# Reshaping a minibinder against an archaeal nucleotidyltransferase domain

A surface that mixes greasy and charged side chains poses a double problem: a binder must bury the first kind without stranding the second away from water. The site studied here was such a surface, with leucines and aromatic rings lying among glutamines and acidic groups. It belongs to the polymerase beta nucleotidyltransferase domain-containing protein of a Thermoprotei archaeon.

Target sequence: MFREIGKAHYIPPEEKKKIVEKIRRVLSTEENIVFATIFGGFLENRAVHDIDIAVYLAKITDFLEDQLWAQKLSQKLSKTIKLPVDIIILNYAPLWLTYRALKNKIILVDKNPILRTQLYLTAIDNKTIATIHSTPHKKNPKHQSNSTHTA

Starting minibinder, 71 residues: MLSKEEIEEIVEKYPDPEDFLEWFEKNLDKLSKEDLIEFARIYAEKSKDLKPGSPHFKAFKEILKQIVKIQ

Predicted starting complex, target first:
């Protein structure tokens, strides 16, 4: 029987800092990562079930191949830090998850802060347009949002 | 060793991802790495438009975990 992660682990703040450093060292060898963040429960002063890491790739190839790469990396990290690791590839993620991953985060890798910020603003604009519902679309050379209105 | 068609039939027989994972666990020792990759390919198509927390995406991740274990 395949099991979900069973137990939450309380991690003292000083131990969290050591975990972050270990993750950074492992990720430093990954040339295809443009930026990476920790988000989710690891940031809270509570027990955590796993460590959620978001990555944005410079080059994507194929959904399955990129997900296999992410799974291999997550397994390597889990072995190193002795905690389950879940890696989300933001290139394939819906904007609500991108928003969550970039709003409250610990930055692990950040080779292109402008790109990371632009992606976050796109995720915010998507939420705002979906909430307001009726705002007319206007061309703006500096701010352009692509929104999907759901039926 | 399963054919592509047999793998597709198994996935169709167990459309609920929890039922599929139950079958998968019971039969894992009979599956080749090539079989696992084909299961992963089918589940990748089912998952790429879905939320990462969805049942189909969770099943997809379990298949990926097994592929990585085999080396």
């Amino acid at each position: 029987m395949f099991r979900e992660i069973g137990k939450a682990h309380y991690i003292p703040p000083e131990e969290k800092k050591k975990i972050v450093e270990k993750i950074r060292r492992v990720l430093s060898t990954e040339e295809n990562i443009v930026f990476a963040t920790i988000f989710g429960g690891f940031l809270e002063n509570r027990a955590v079930h796993d460590i959620d890491i978001a990555v944005y790739l410079a080059k994507i190839t194929d959904f399955l191949e990129d997900q296999l790469w992410a799974q291999k990396l997550s397994q390597k990290l889990s072995k190193t830090i002795k905690l389950p690791v879940d890696i989300i590839i933001l290139n394939y993620a819906p904007l609500w998850l991108t928003y969550r991953a970039l709003k409250n985060k610990i930055i692990l890798v950040d080779k292109n802060p402008i790109l990371r910020t632009q992606l976050y603003l796109t995720a915010i604009d998507n939420k705002t347009i979906a909430t307001i519902h009726s705002t007319p679309h206007k061309k703006n050379p500096k701010h352009q949002s692509n929104s999907t209105h759901t039926a | 060793m399963l054919s592509k068609e047999e793998i597709e039939e198994i996935v169709e027989k167990y459309p609920d991802p929890e039922d599929f994972l139950e079958w998968f666990e019971k039969n894992l020792d009979k599956l080749s790495k090539e079989d696992l990759i084909e299961f992963a390919r089918i589940y990748a198509e089912k998952s790429k438009d879905l939320k990462p927390g969805s049942p189909h995406f969770k099943a997809f991740k379990e298949i990926l975990k097994q592929i990585v274990k085999i080396q």

All structures were modeled, and every verdict on binding was a prediction from the modeled interface, not a measurement.

At the start, the binder's third and fourth helices lay against a target helix bearing F63, L64, Q67, L68 and Q71. Binder P52, in a loop, reached target I88 and L97, binder K61 formed a salt bridge with target D86, and the binder's second helix touched the target's N-terminus. Each variant was built on the incumbent, the best design up to that point, and compared with it. All mutations refer to the binder.

## 1. F57E

F57E brought a large predicted loss. The phenylalanine, in the fourth helix, had only grazed target F63 and Q67, and glutamate kept no steady contact. Such light contact hardly explained the size of the loss. The ring may have supported neighboring binder side chains, or a charge may have been costly so close to target F63. The starting design remained the incumbent.

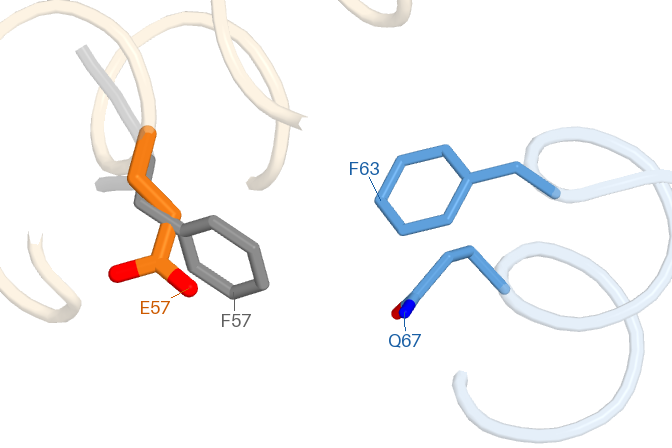
F57E beside target F63 and Q67, with the old side chain gray, the new one orange and target residues blue. Throughout, dashed lines are the polar contacts of just the one model drawn; the text goes by what most predictions agree on, which may be fewer bonds.

## 2. K51I

With K51I, predicted binding was essentially unchanged. The loop lysine had brushed target W96, and isoleucine did no more. A greasier side chain probably offered little where it could not be buried, and the mutation was not kept.

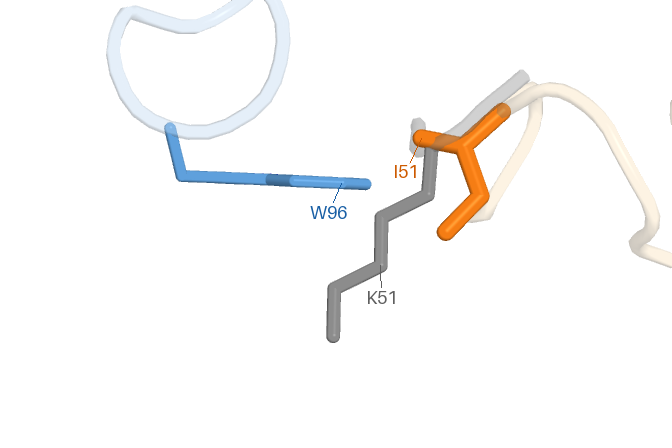
K51I near target W96.

## 3. V68Q

The V68Q variant was predicted to bind far worse. Valine, near the end of the fourth helix, had nestled against target Q71, K72 and Q75. Glutamine touched target L68 and Q71 and hydrogen-bonded to the L68 backbone, but the binder shifted and its second helix left target F2. The new bond apparently could not repay the loss of a compact fit, so valine stayed.

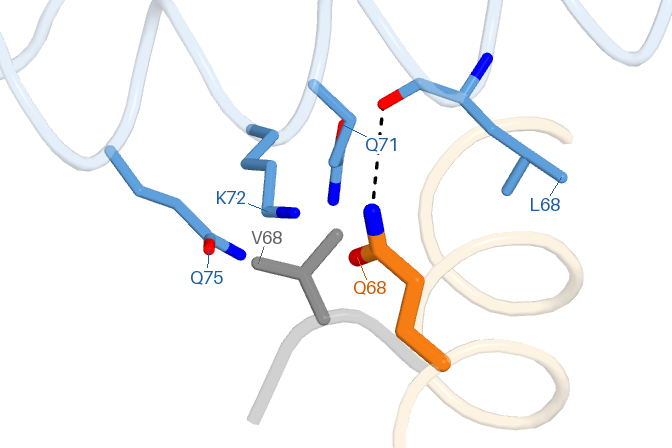
V68Q among target L68, Q71, K72 and Q75.

## 4. F24M, P52R, F57M, F60H

Together, F24M, P52R, F57M and F60H had a strongly negative predicted effect. No reliable bound arrangement emerged. In the incumbent, F24 had touched target F2, P52 had rested on target I88 and L97, and F57 had skirted the patch where F60 covered target F63, L64 and Q67. Adding charge and polarity at these largely nonpolar contacts was a plausible cause, though no single mutation could be blamed. All were discarded.

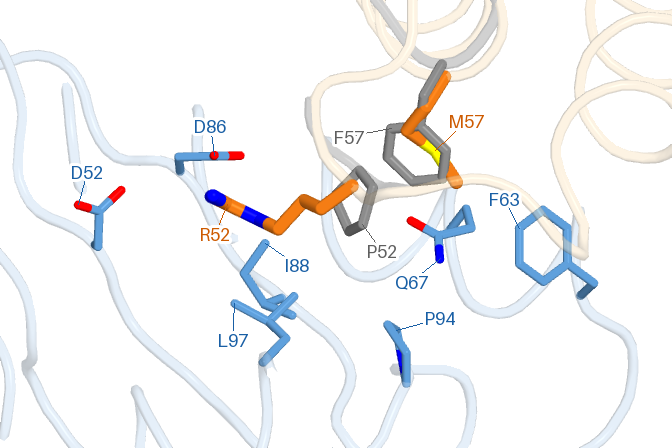
P52R and F57M overlaid on the incumbent's pose, near target F63, Q67, D86, I88 and L97.

## 5. A44M

A44M made no appreciable difference to predicted binding. Alanine in the third helix had touched target F63, while methionine reached target L64 as well, and binder P52 picked up target Y92. The cost of ordering a flexible side chain may have offset the extra burial. The incumbent stood.

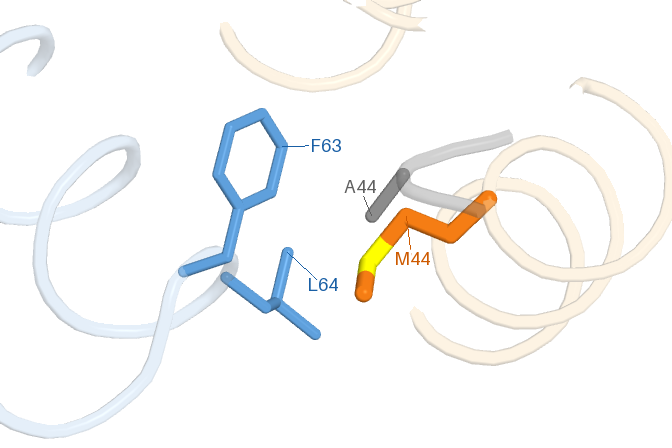
A44M beside target F63 and L64.

## 6. P15E, A44R, K51H, I63V

Combining P15E, A44R, K51H and I63V produced a large predicted loss. Yet arginine, which replaced a small contact with target F63, lay across F63 and L64 and formed a salt bridge with target D62. Histidine also settled against target P94 and W96, improving on lysine's glancing touch. Binder positions 15 and 63 had no steady target contact before or after. The contacts did not explain the outcome, and the set was dropped.

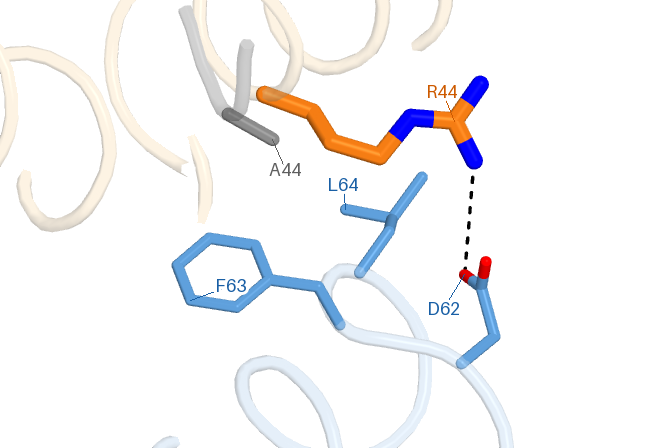
A44R with target D62, F63 and L64.

## 7. E25S

The predicted effect of E25S was neutral. Glutamate in the second helix had leaned on target M1 and F2 and hydrogen-bonded to the F2 backbone. Serine did neither, and binder F24, L28 and Q66 also lost touch with F2. This suggested that the target's N-terminus contributed little. With nothing gained, E25 was retained.

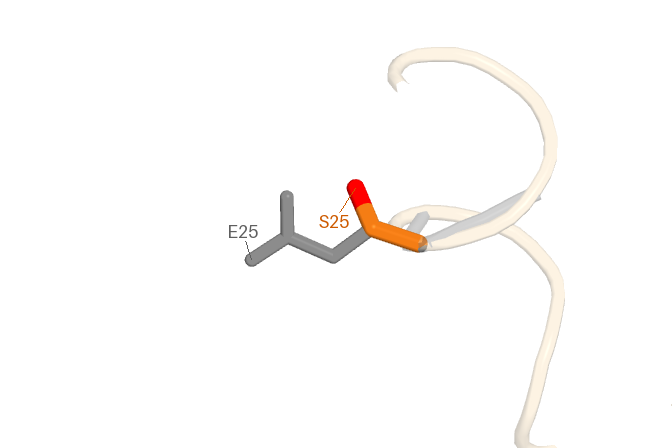
E25S, with the incumbent overlaid on the variant's pose and no target residue near enough to draw.

## 8. F24H, P52L, K58N, F60L

A variant carrying F24H, P52L, K58N and F60L was predicted to bind much worse. Leucine at 60 kept target F63 but lacked the ring's reach to target L64 and Q67. Leucine at 52 held target I88 but not L97. Histidine at 24 lost target F2, while position 58 made no steady contact in either form. Thinner packing was a likely cause, though the individual effects could not be separated, and none was adopted.

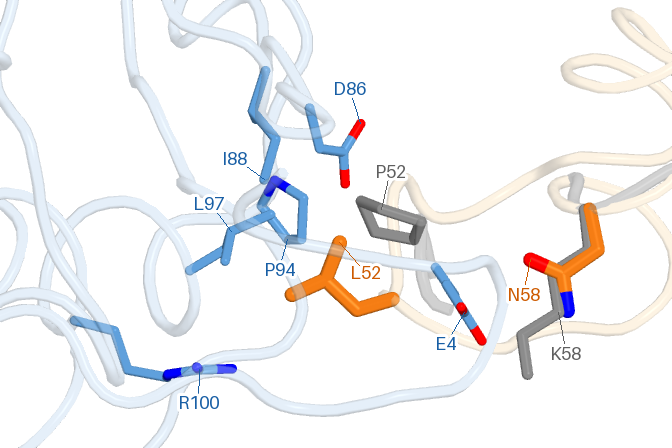
P52L and K58N, shown with target E4, D86, I88, P94, L97 and R100.

## 9. A44I

A44I gave a predicted gain. Isoleucine extended alanine's contact with target F63 to include L64, and binder A40 also met target L64. Binder P52 lost target I88, and binder L28 and Q66 left target F2. Methionine had reached the same target residues without benefit, so shape probably mattered: a branched, less flexible side chain may have filled the space at lower cost. This variant became the incumbent.

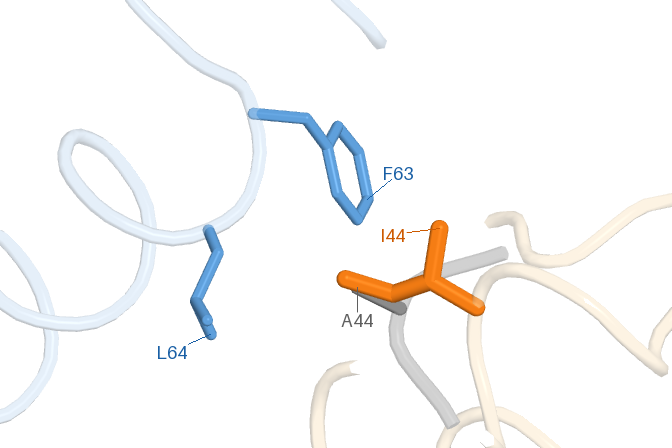
A44I beside target F63 and L64.

## 10. E18Y

Predicted binding held level with E18Y. Neither glutamate nor tyrosine at this second-helix position touched the target steadily, so the ring seemingly had nothing to bury itself against. Binder P52 regained target I88, but the mutation was not carried forward.

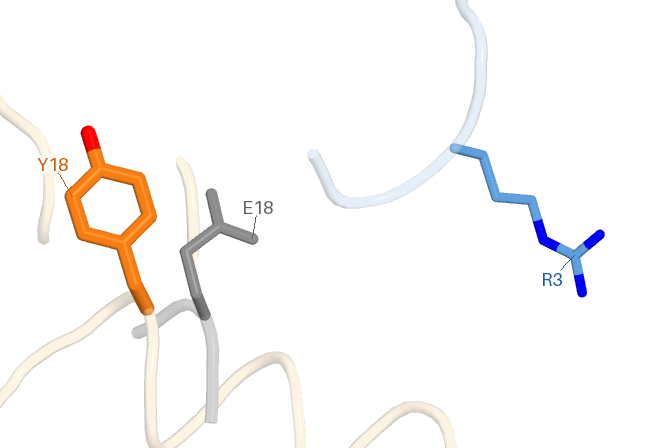
E18Y and target R3.

## 11. L50A

L50A led to a predicted loss. The loop leucine had lain against target F63, which alanine could not reach. Binder A40 and I44 also lost target L64, and contacts gained with target P94 and F2 did not compensate. Leucine seemed to help seat the neighboring helix, and it stayed.

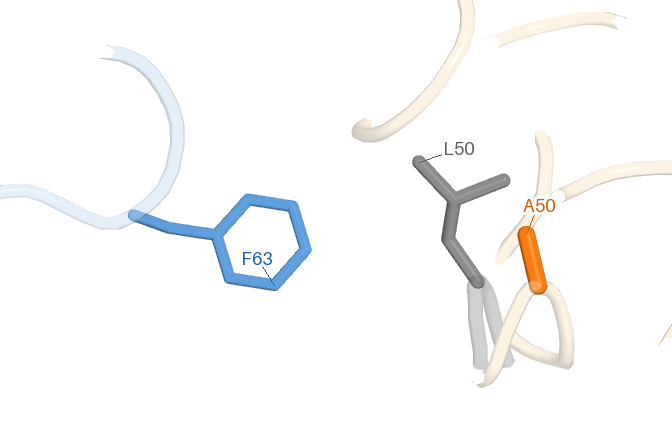
L50A near target F63.

## 12. L21A, K33L, F39L, K58D

The combination of L21A, K33L, F39L and K58D was predicted to bind better. None of these helical positions held a steady target contact before or after. The differences appeared elsewhere: binder R41 formed salt bridges with target D62 and E65, and binder P52 returned to target I88. Altered internal packing or surface charge may have adjusted how the helices sat, but no one mutation could be credited. All four entered the new incumbent.

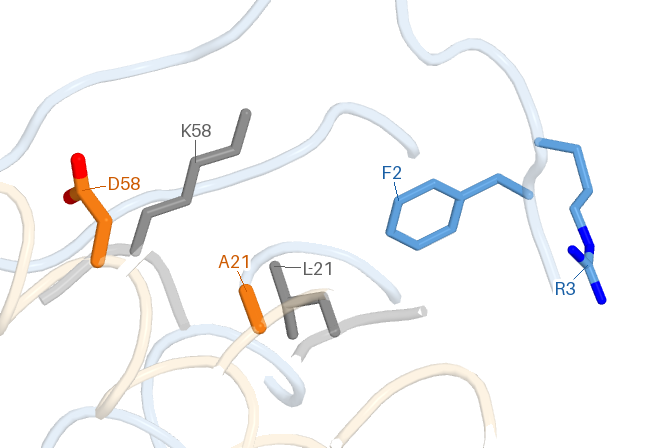
L21A and K58D, shown with target F2 and R3.

## 13. K51R, P52K, K61Y, I67L

For K51R, P52K, K61Y and I67L together, the predicted effect was sharply negative. The complex could not be modeled with confidence. K51 had only skimmed target Y92 and P94, but P52 had fitted against target I88, Y92 and A93, K61 had paired with target D86, and I67 had touched target L68. Losing the rigid proline or the charge pair could each have hurt. The incumbent was kept.

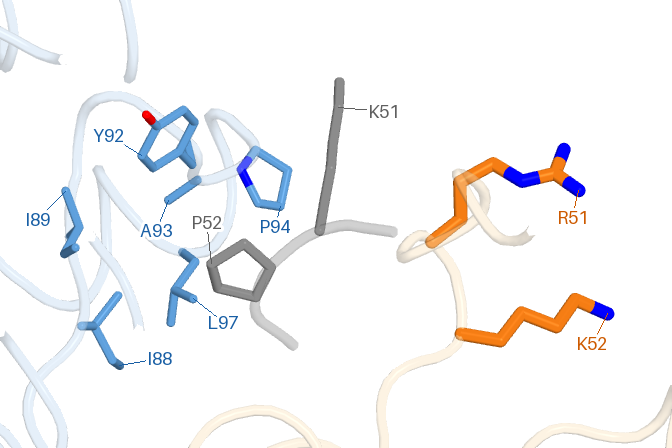
P52K and K51R overlaid on the incumbent's pose, near target I88, Y92, A93, P94 and L97.

## 14. I44F, K51Q, F57I, F60Q

A large predicted loss followed I44F, K51Q, F57I and F60Q. There was no dependable pose in which to inspect new contacts. Binder I44, F57 and F60 had all gathered around target F63, with K51 at the margin. Adding bulk at 44 while removing both rings may have dismantled that cluster, and the variant was set aside.

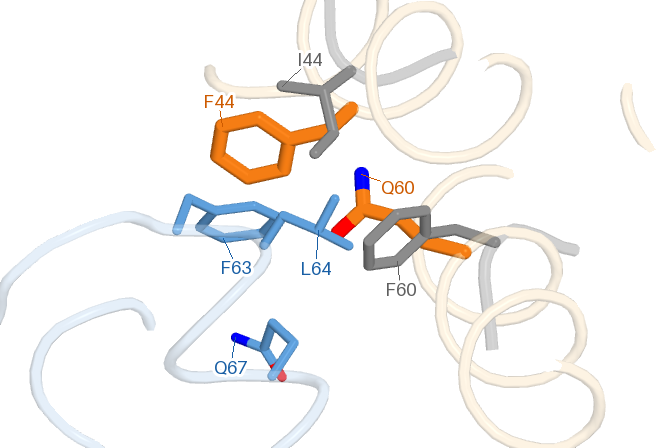
I44F and F60Q overlaid on the incumbent's pose, beside target F63, L64 and Q67.

## 15. L50Y

L50Y was predicted to bind worse. Tyrosine pressed against target F63, which leucine only brushed in this incumbent. However, binder A40 lost target L64, R41 lost its salt bridge to target E65, and P52 lost target I88. The larger ring may have improved its own contact by displacing its neighbors. Since alanine had also brought a predicted loss, an intermediate size seemed to suit this position, and leucine remained.

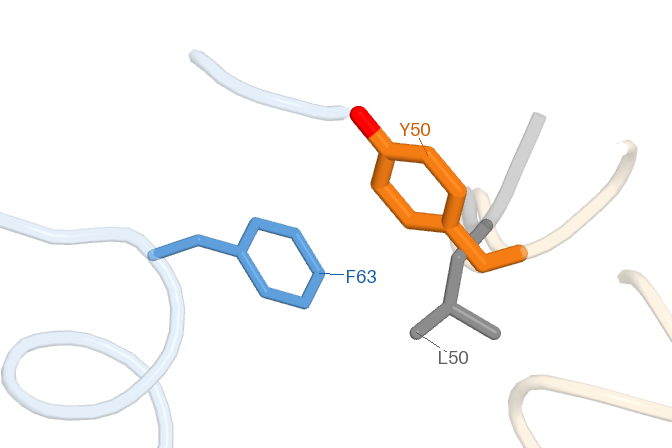
L50Y near target F63.

## 16. R41F, L50N, P52N, L64N

The set R41F, L50N, P52N and L64N was predicted to bind far worse. It yielded no trustworthy placement on the target. Phenylalanine could not reproduce R41's salt bridges to target D62 and E65. Asparagines replaced L50 beside target F63, P52 on target I88, Y92 and A93, and the binder's L64, which had lain along target Q67, L68 and Q71. Lost charge pairing and lost nonpolar burial were both plausible causes, and nothing was retained.

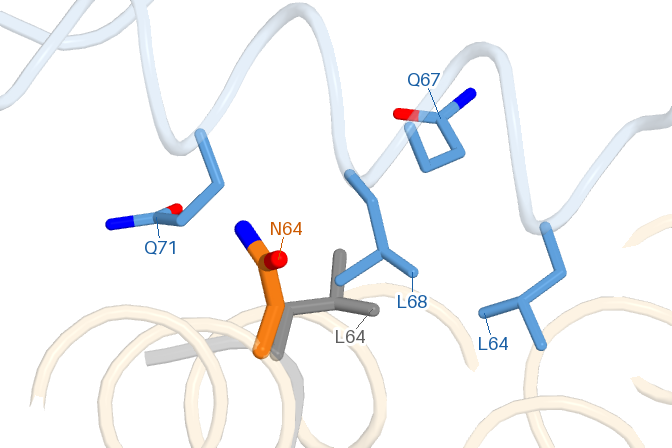
Binder L64N overlaid on the incumbent's pose, with target L64, Q67, L68 and Q71.

## 17. I37F, I44L, P52D, F57H

Introducing I37F, I44L, P52D and F57H caused a steep predicted loss. The binder's position became uncertain. I37 had grazed target L64, I44 had covered target F63 and L64, and F57 had met target F63 and Q67. Aspartate at 52 would have brought a charge to the nonpolar surface around target I88 and Y92, a possible cause that was not tested alone. The incumbent was unchanged.

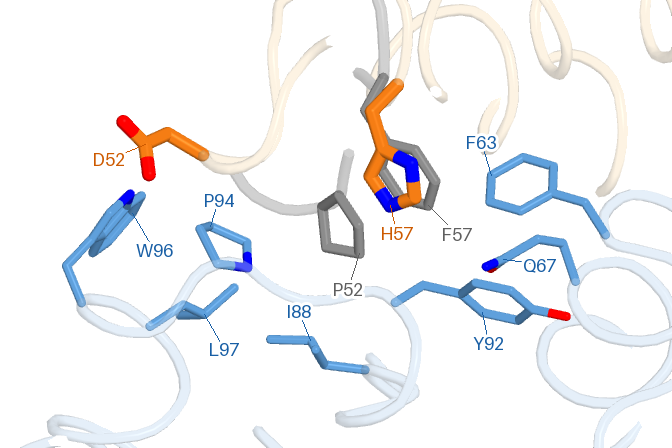
P52D and F57H overlaid on the incumbent's pose, near target F63, Q67, I88, Y92 and W96.

## 18. I67S

On its own, I67S had a strongly negative predicted effect. Isoleucine in the fourth helix had rested on target L68, and with serine no credible complex formed in the model. A small polar group probably left that leucine uncovered and may also have weakened the binder's helix. Isoleucine stayed.

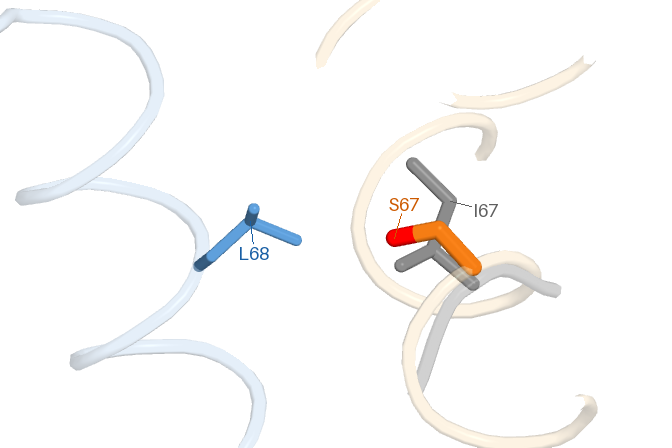
I67S overlaid on the incumbent's pose, beside target L68.

## What the predictions favor

The best design was variant 12, which added L21A, K33L, F39L and K58D to A44I. It had a confidently modeled interface and was predicted to bind far better than the start.

Final sequence: MLSKEEIEEIVEKYPDPEDFAEWFEKNLDKLSLEDLIELARIYIEKSKDLKPGSPHFDAFKEILKQIVKIQ

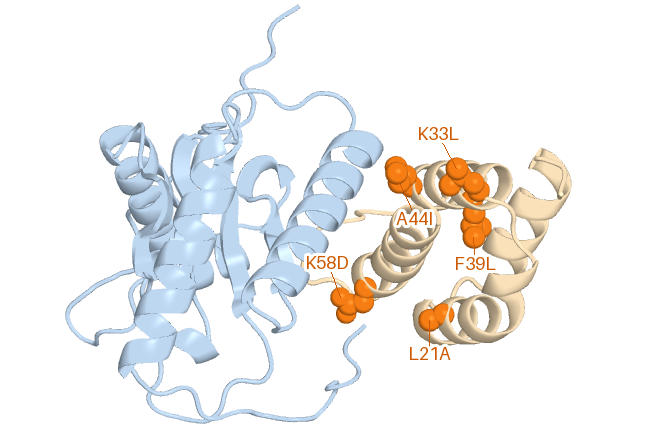
The final complex, with the target pale blue, the binder pale orange and side chains that differ from the start as orange spheres.

The predictions favor close nonpolar packing along the target helix. Around target F63, L64 and Q67, that means a branched isoleucine at binder position 44, aromatic rings at 57 and 60, and a medium-sized leucine at 50. Farther along, binder L64 and I67 cover target L68, and a compact V68 fits against target Q71, K72 and Q75.

At the edges, the favored design keeps a loop proline at 52 against target I88, Y92 and A93. It also places positive charges opposite acids, with binder R41 facing target D62 and E65 and binder K61 facing target D86. The evidence for F60, L64, P52, R41 and K61 is less direct, because they were only changed alongside other residues.

The models argue against a charge at 57, a small polar residue at 67, a longer polar one at 68, and shrinking or enlarging 50. Contacts with the target's N-terminus appear dispensable. An added hydrogen bond or a bigger ring is best judged by whether the surrounding packing survives it.